Designing an antibody Fv against a bacterial HicB-like antitoxin

The target is a bacterial protein containing a HicB-like antitoxin domain, with the sequence: MKFTIEVDQEIDGRWIAEILEIPGVLKYGNSQHEAIAQAEALALRVLAERIEEGEQLVEPISITFAA

The starting antibody Fv has the sequence: VH: QITLKESGPTLVKPTQTLTLTCTFSGFSLVFDGAQISWIRQPPGKALEWLASINLANEKHNNPSLKSRLTVTKDTSKNQVVLTMTNMDPVDTATYYCARGLVTRREGLRFDIWGQGTLVTVSS VL: DIQMTQSPSSLSTSVGDRVTITCRASQDIRNYLAWYQQKPGKAPKLLIYAADKLESGVASRFSGSGSGTDFTFTISSLQPEDVATYFCQQWDENGVTFGQGTKLEIK

Structure prediction before any mutation:
């Protein structure tokens, strides 16, 4: 499964990253790298919860994050 | 059809702990990318955001009330629970739960609200 | 942290009139602003989000504009059913703040 990262800098200098394919996944960071890493981590936690809630993914599971 | 409903006590004594439950249906936090927020309104006064819990169990509390608030979710029951400690008469308000949707381009909006429950704090 | 100053606090006007309500943020909030309508004894209803986007199912006489710190909500032609309190809502990562509201009445 492939996720698209959109990243931007806020007016106050903070960075924000969003995973477009998972609604509600966005994170702030003090750097671009930090914001991206936190958004990726959040996306993985959402996928873990979806699997626990009964979502069945095609195995082997492959996850790609692309900016 | 999407619904949210608040439930819990309507009368609480000062110093007691308030526990409110938001029961929702027609959507999923993790599949629809939603969050649940608790928002209160004292009679005749402005709305005050209290806390939120999102699709990945991330929690945010109003800094002015931070130590008093706990929010949890039970996805098997479609419920979000607010606990607020050390209640005082100034906490008398209508308490709402609301669905929040957030994106980078549009910010946060509360598109669906429960009907609210009036909680009176009185000795 | 972020304060929302809403004006006027109340407004009385006639059916068919144009209504304008403003919110000013204490700091730049981009377009992260929503407008709500609340009738007595009812939950708020979302009308406008992202400063200028109309929520699905909301009448086209409602509109919003602005960015940064100054925001405007407009009813192009007031209807009897628009009697309500209107308020804005901002968001940033650290929380949500609502305006104090504008009570709108018909003369």
């Amino acid at each position: 499964m492939k996720f698209t990262i959109e990243v931007d800098q806020e007016i106050d200098g903070r960075w924000i990253a969003e995973i477009l394919e998972i609604p509600g996944v966005l994170k702030y960071g003090n750097s671009q790298h930090e914001a991206i890493a936190q958004a990726e981590a959040l996306a993985l936690r959402v996928l873990a919860e979806r699997i626990e809630e009964g979502e069945q993914l095609v195995e082997p599971i492959s996850i790609t994050f692309a900016a | 059809q999407i619904t949210l409903k608040e439930s819990g006590p309507t009368l609480v004594k000062p110093t007691q702990t308030l526990t409110l439950t938001c029961t929702f249906s027609g959507f999923s936090l993790v599949f629809d990318g939603a969050q649940i927020s608790w928002i209160r309104q004292p009679p005749g006064k402005a709305l005050e955001w209290l806390a939120s819990i999102n699709l990945a169990n991330e929690k945010h509390n109003n800094p002015s009330l931070k130590s008093r608030l706990t929010v949890t979710k039970d996805t098997s029951k479609n419920q979000v629970v607010l606990t607020m400690t050390n209640m005082d008469p100034v906490d008398t308000a209508t308490y709402y739960c609301a669905r929040g949707l957030v994106t980078r381009r549009e910010g946060l909006r509360f598109d669906i609200w429960g009907q609210g429950t009036l909680v009176t704090v009185s000795s | 942290d972020i304060q929302m100053t809403q004006s006027p606090s109340s407004l009385s006007t006639s059916v068919g009139d144009r209504v304008t309500i403003t919110c000013r943020a204490s700091q730049d909030i981009r377009n992260y602003l929503a407008w709500y309508q609340q009738k007595p004894g009812k939950a708020p209803k979302l009308l406008i989000y992202a400063a200028d986007k109309l929520e699905s199912g909301v009448a086209s006489r409602f509109s919003g504009s602005g960015s940064g710190t100054d925001f405007t909500f407009t009813i192009s032609s007031l209807q009897p059913e628009d009697v309500a309190t209107y308020f804005c809502q901002q968001w940033d990562e650290n929380g949500v703040t609502f305006g104090q509201g504008t009570k709108l009445e018909i003369k």

HC and LC mark the binder's heavy and light chains, and residues with neither label belong to the target. Numbering runs sequentially along each chain rather than following an antibody scheme. Every structure and binding outcome here comes from computational prediction, and none has been measured in an experiment.

The site has a helical side and a strand side. On the helical side, CDR-H1, CDR-H2 and nearby HC framework residues meet Leu42, Arg45, Val46, Glu49, Arg50 and Glu53. On the strand side, CDR-H3 and the LC loops face acidic Glu6, Asp8, Glu10 and Glu18, basic Arg14, and the more hydrophobic Ile16, Leu26 and Tyr28. Each mutant is compared with the baseline, the best design so far.

1. What happens with HC Leu101→Phe, in CDR-H3? Computed binding goes up, and this mutant becomes the baseline. Neither side chain keeps a lasting contact with the target. Elsewhere, HC Phe31 now rests against Glu53 and HC Leu55 against Leu42. The ring may adjust how the loops sit, but no direct contact explains the gain.

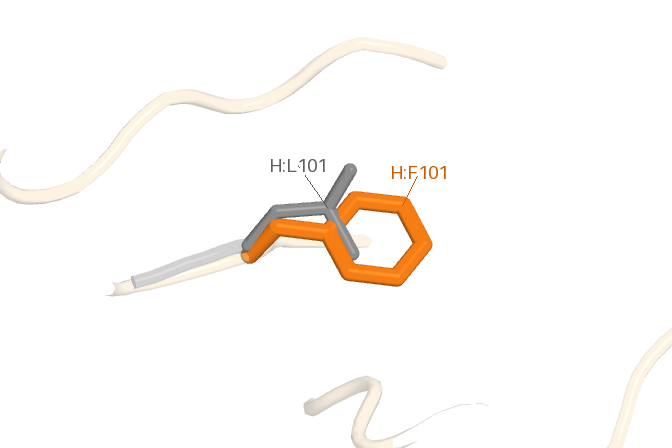
HC Leu101→Phe is shown with the old side chain gray and the new one orange; target residues, blue in close-ups, are too distant to appear here. Only one of the repeated predictions is pictured each time, with dashes for its possible hydrogen bonds; the text goes by what most predictions agree on, which may be fewer bonds.

2. How does LC Trp91→Leu fare in CDR-L3? It is predicted to impair binding. In the baseline the tryptophan lies against Tyr28, whereas leucine finds no stable partner. The salt bridges from LC Arg30 to Asp8 and from LC Asp92 to Arg14 also disappear, and LC Glu93 ends up near the like-charged Asp12. The broad indole may both reach the target and position its neighbors.

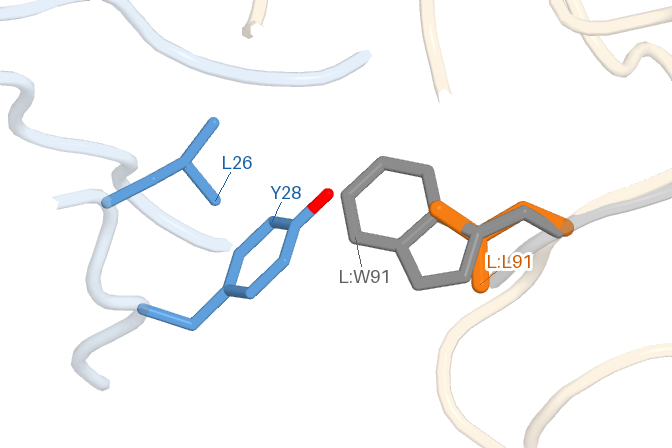
LC Trp91→Leu is shown with target Leu26 and Tyr28.

3. Next door, does LC Asp92→Glu make a difference? The predicted effect is neutral, and the baseline keeps aspartate. Aspartate forms a salt bridge with Arg14, which the longer glutamate only grazes. The exact geometry of this pair seems to matter little, at least while the negative charge remains.

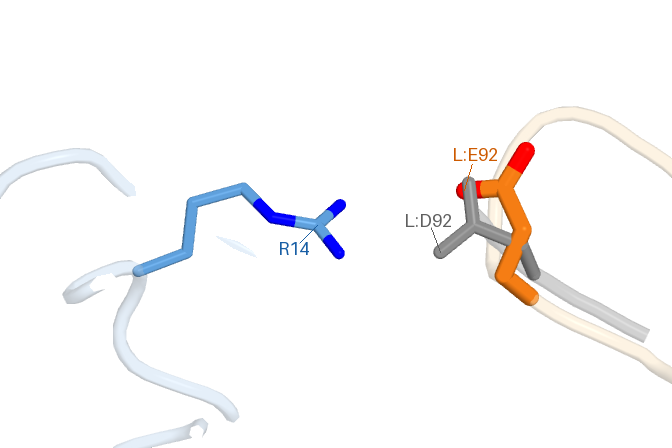
LC Asp92→Glu appears beside target Arg14.

4. What about HC Ala56→Glu, in CDR-H2? This change is computed to be strongly unfavorable. Alanine fits against Arg45 and Val46 and makes a backbone hydrogen bond to Glu49. Glutamate touches Leu42 and Arg45, but loses that bond and brings its negative charge close to Glu49. HC Glu58 also loses its salt bridge to Arg45, as does LC Asp92 to Arg14. Repulsion and extra bulk probably both disturb the close approach to the helix.

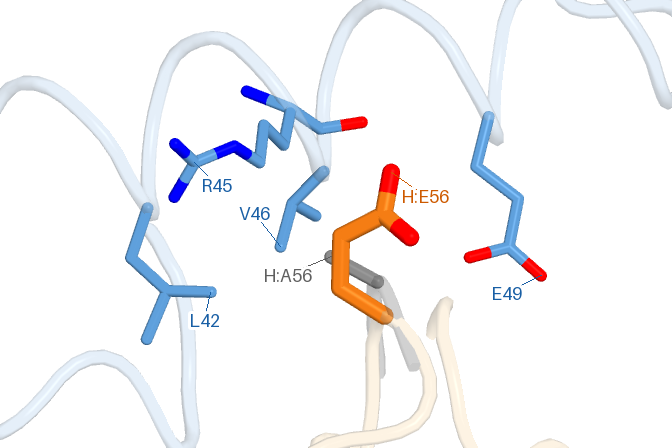
HC Ala56→Glu is drawn with target Leu42, Arg45, Val46 and Glu49.

5. In CDR-H3, what does HC Arg104→Asn do? The mutant comes out behind in the prediction. Arginine forms salt bridges with Glu6 and Asp8 and lies along Ile16 and Glu18. Asparagine keeps only the Ile16 contact and the backbone hydrogen bond to Glu18, and CDR-H2 loses some packing on the helix. The cost may come from giving up the salt bridges with no new polar bond in return.

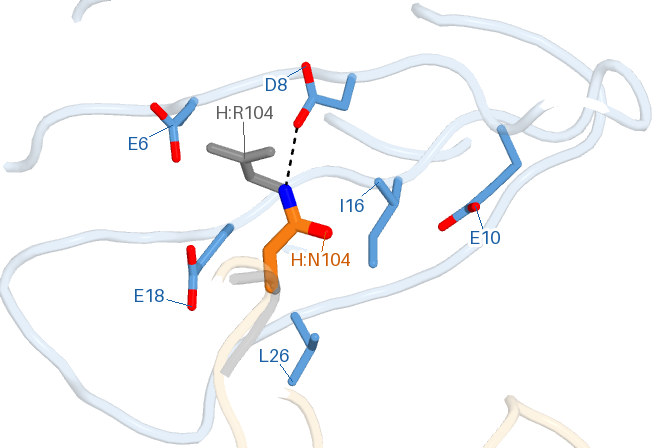
HC Arg104→Asn is shown among target Glu6, Asp8, Glu10, Ile16, Glu18 and Leu26.

6. Where does HC Leu55→Tyr, in CDR-H2, take the design? Computed binding goes down sharply. Leucine nestles among Gly24, Leu42 and Val46. With tyrosine, the prediction yields no reliable arrangement of the complex, so its contacts cannot be described. One plausible reading is that this nonpolar spot lacks room for a long, rigid ring with a polar tip.

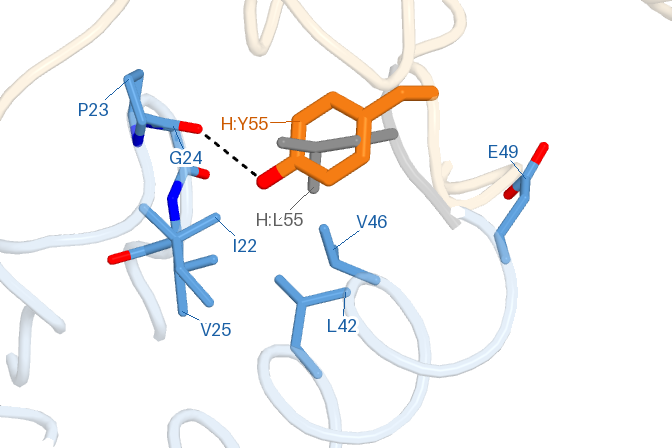
HC Leu55→Tyr is shown with nearby target residues, including Gly24, Leu42, Val46 and Glu49.

7. What would you expect from HC Phe31→Met, in CDR-H1? The predicted effect is negative. Phenylalanine spreads across Arg50, Glu53 and Glu55, while methionine reaches only Arg50 and Glu55. CDR-H2 packing shifts as well. Charged residues have aliphatic stems, and a flat ring may cover these better than a narrow, flexible chain does.

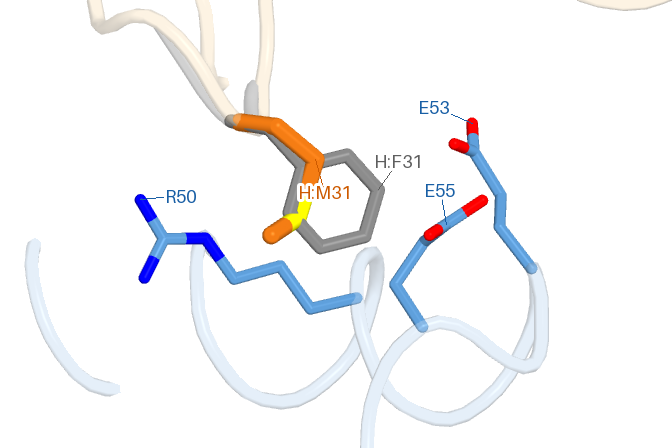
HC Phe31→Met appears with target Arg50, Glu53 and Glu55.

8. How does the design respond to LC Asp28→Ser, in CDR-L1? Computed binding stays about level, and the change is not kept. Aspartate leans on Ile11 in a target loop, and serine just brushes it. An acid has no charge partner in isoleucine, so there may be little here to lose.

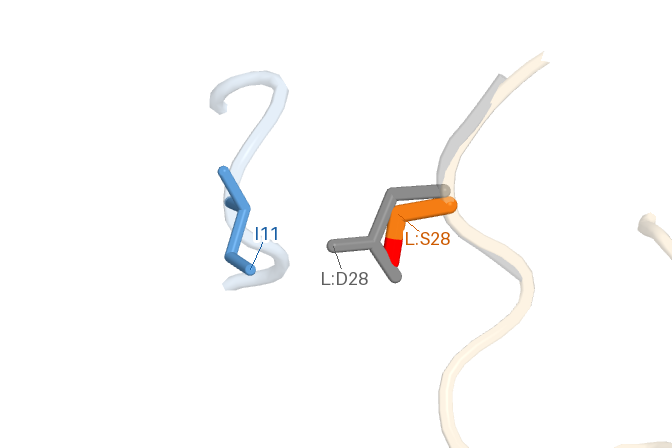
LC Asp28→Ser is drawn next to target Ile11.

9. Back in CDR-H3, what follows from HC Arg104→Ser? The mutant comes out roughly even in the prediction, and arginine stays. The salt bridges to Glu6 and Asp8 and the Ile16 contact are gone, but serine retains the backbone hydrogen bond to Glu18 and adds a further hydrogen bond to that residue. CDR-H2 shifts just as it does with asparagine, so that shift cannot explain the difference between them. The new bond, which asparagine lacks, may offset the losses.

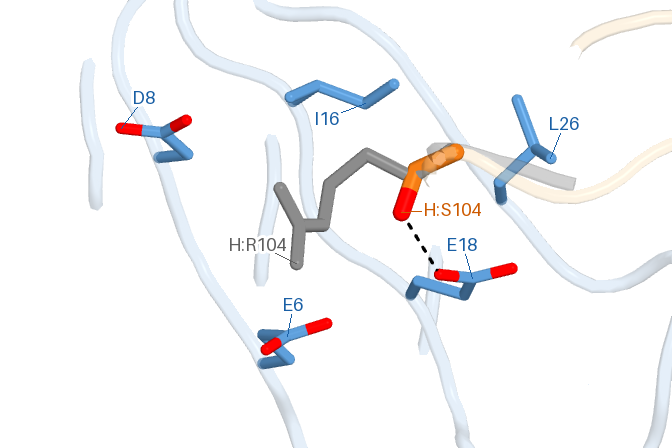
HC Arg104→Ser is shown with target Glu6, Asp8, Ile16, Glu18 and Leu26.

10. And HC Leu55→Val, in CDR-H2? It is predicted to improve binding and joins HC Phe101 in the baseline. Valine keeps leucine's contacts with Gly24 and Val46 but lets go of Leu42, while HC Arg104 gains packing against Asp8. Taken with the tyrosine result, this suggests that a compact hydrophobic side chain seats more comfortably between the target's loop and helix.

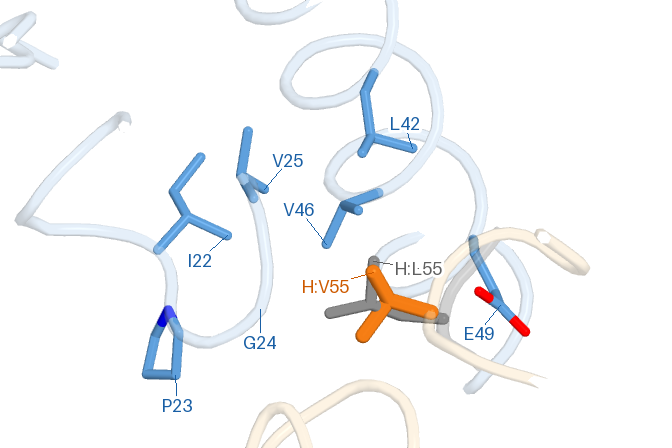
HC Leu55→Val is shown with nearby target residues, including Gly24, Leu42, Val46 and Glu49.

11. What does HC Arg104→Phe bring to CDR-H3? The change is computed to be unfavorable. The ring lies against Asp8 and Ile16, and the backbone hydrogen bond to Glu18 survives, but the salt bridges to Glu6 and Asp8 do not. Across the variants tried, this acidic patch appears to prefer a side chain that actually bonds to one of its acids, as arginine and serine do.

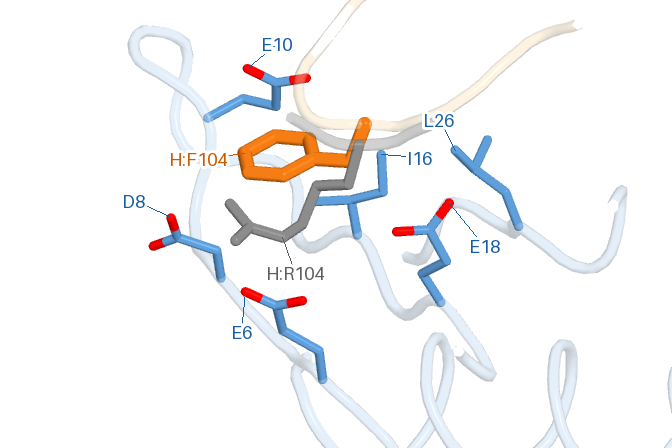
HC Arg104→Phe is drawn among target Glu6, Asp8, Glu10, Ile16, Glu18 and Leu26.

12. One position earlier, what is the effect of HC Thr103→Ser? Predicted binding is essentially unchanged, so the baseline stands. Both residues make only glancing contact with Glu18 and Leu26, which suggests that threonine's extra methyl group does little at this interface.

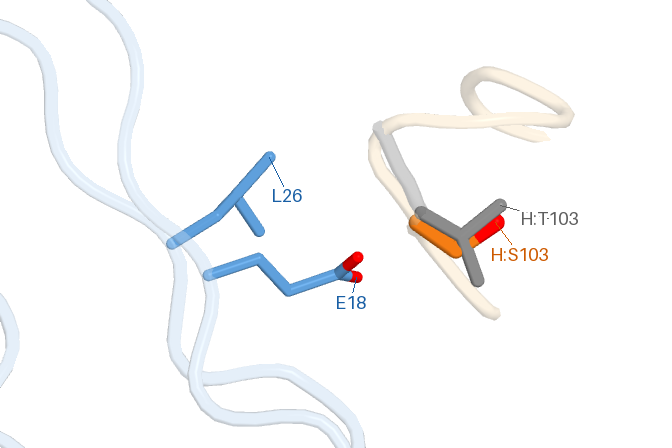
HC Thr103→Ser appears with target Glu18 and Leu26.

13. How does LC Arg30→Tyr play out in CDR-L1? The mutant falls behind the baseline in the prediction. Arginine pairs its charge with Asp8 and Glu10. Tyrosine hydrogen-bonds to Glu10 and the backbone of Ile11, and it rests against both residues. On so acidic a surface, these neutral contacts apparently fail to repay the lost salt bridges.

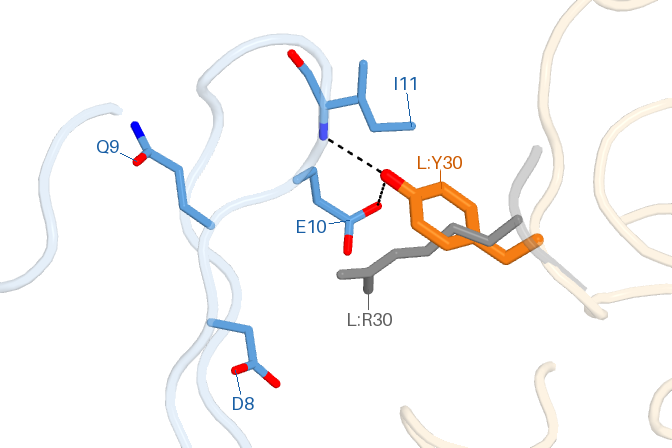
LC Arg30→Tyr is shown beside target Asp8, Gln9, Glu10 and Ile11.

14. What comes of LC Asn94→Ser, in CDR-L3? It is computed to be about neutral and is not carried forward. Neither residue engages the target consistently, so exchanging one small polar side chain for another probably leaves the interface much as it is.

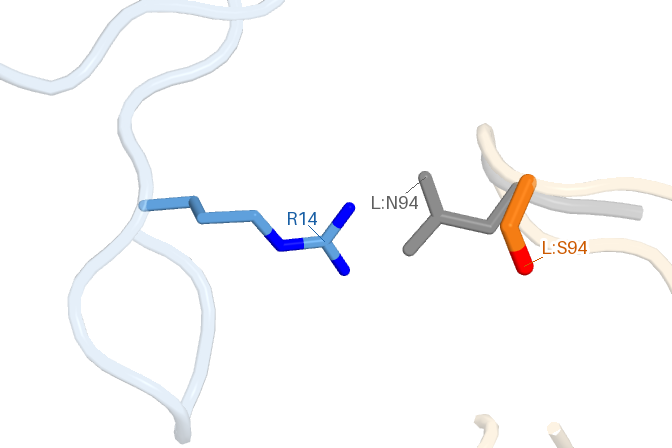
LC Asn94→Ser is drawn with target Arg14.

15. What happens with HC Asn54→Met, in CDR-H2? The predicted effect is positive, and the change enters the baseline. Neither asparagine nor methionine holds a contact with the target. Elsewhere, HC Val30 now touches Glu53, HC Phe31 gains a backbone hydrogen bond to Arg50 and HC Val55 reaches Leu42, although HC Arg104 loses its packing against Asp8. The benefit is probably indirect, perhaps through better seating of CDR-H1 and CDR-H2 on the helix.

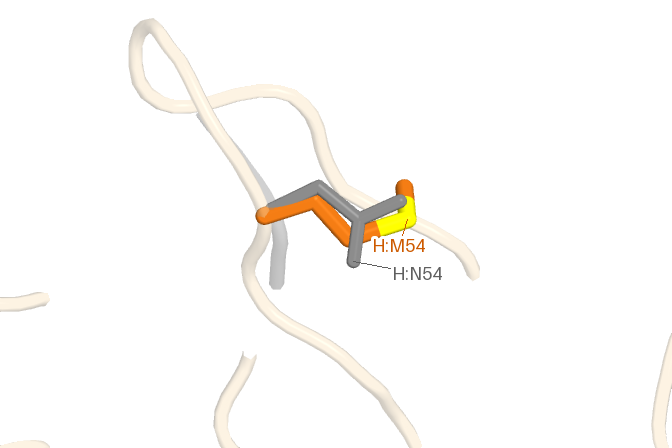
HC Asn54→Met is shown with no target residue near enough to draw.

The best design overall carries HC Asn54→Met, HC Leu55→Val and HC Leu101→Phe. It comes out far ahead of the start in the prediction, and its interface is modelled with confidence.

Its sequence is: VH: QITLKESGPTLVKPTQTLTLTCTFSGFSLVFDGAQISWIRQPPGKALEWLASIMVANEKHNNPSLKSRLTVTKDTSKNQVVLTMTNMDPVDTATYYCARGFVTRREGLRFDIWGQGTLVTVSS VL: DIQMTQSPSSLSTSVGDRVTITCRASQDIRNYLAWYQQKPGKAPKLLIYAADKLESGVASRFSGSGSGTDFTFTISSLQPEDVATYFCQQWDENGVTFGQGTKLEIK

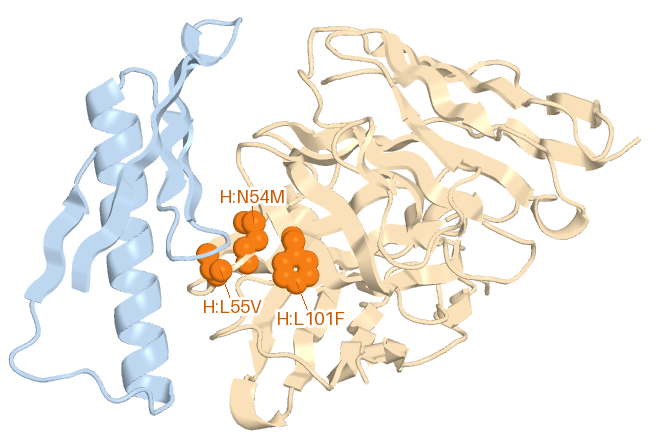
The whole final complex is shown with the target pale blue, the binder pale orange and the side chains that differ from the start as orange spheres.

What, then, does this target want from a binder? Along the helix, the predictions favor close nonpolar packing: an aromatic ring at HC 31 beside HC Val30, a compact hydrophobic residue at HC 55, and alanine over glutamate at HC 56. Polar contacts border this patch, with HC Glu58 meeting Lys27 and Arg45, HC Lys73 meeting Glu49 and HC Thr75 meeting Glu53, though no mutant tests those positions.

On the strands, the predictions favor arginine at LC 30 for Asp8 and Glu10, a large aromatic at LC 91, and a side chain at HC 104 that bonds to the nearby acids, whether arginine or serine. HC Val102 covers Leu26, and the acidic residues of CDR-L3 face Arg14. Away from direct contact, methionine at HC 54 and phenylalanine at HC 101 are favored, while modest changes at LC 28, LC 92, LC 94 and HC 103 make little computed difference.

The predictions argue most strongly against a bulky ring at HC 55 and an acid at HC 56, next to Glu49. They also discourage replacing the aromatics at HC 31 and LC 91 with slimmer side chains, or trading the arginines at LC 30 and HC 104 for rings.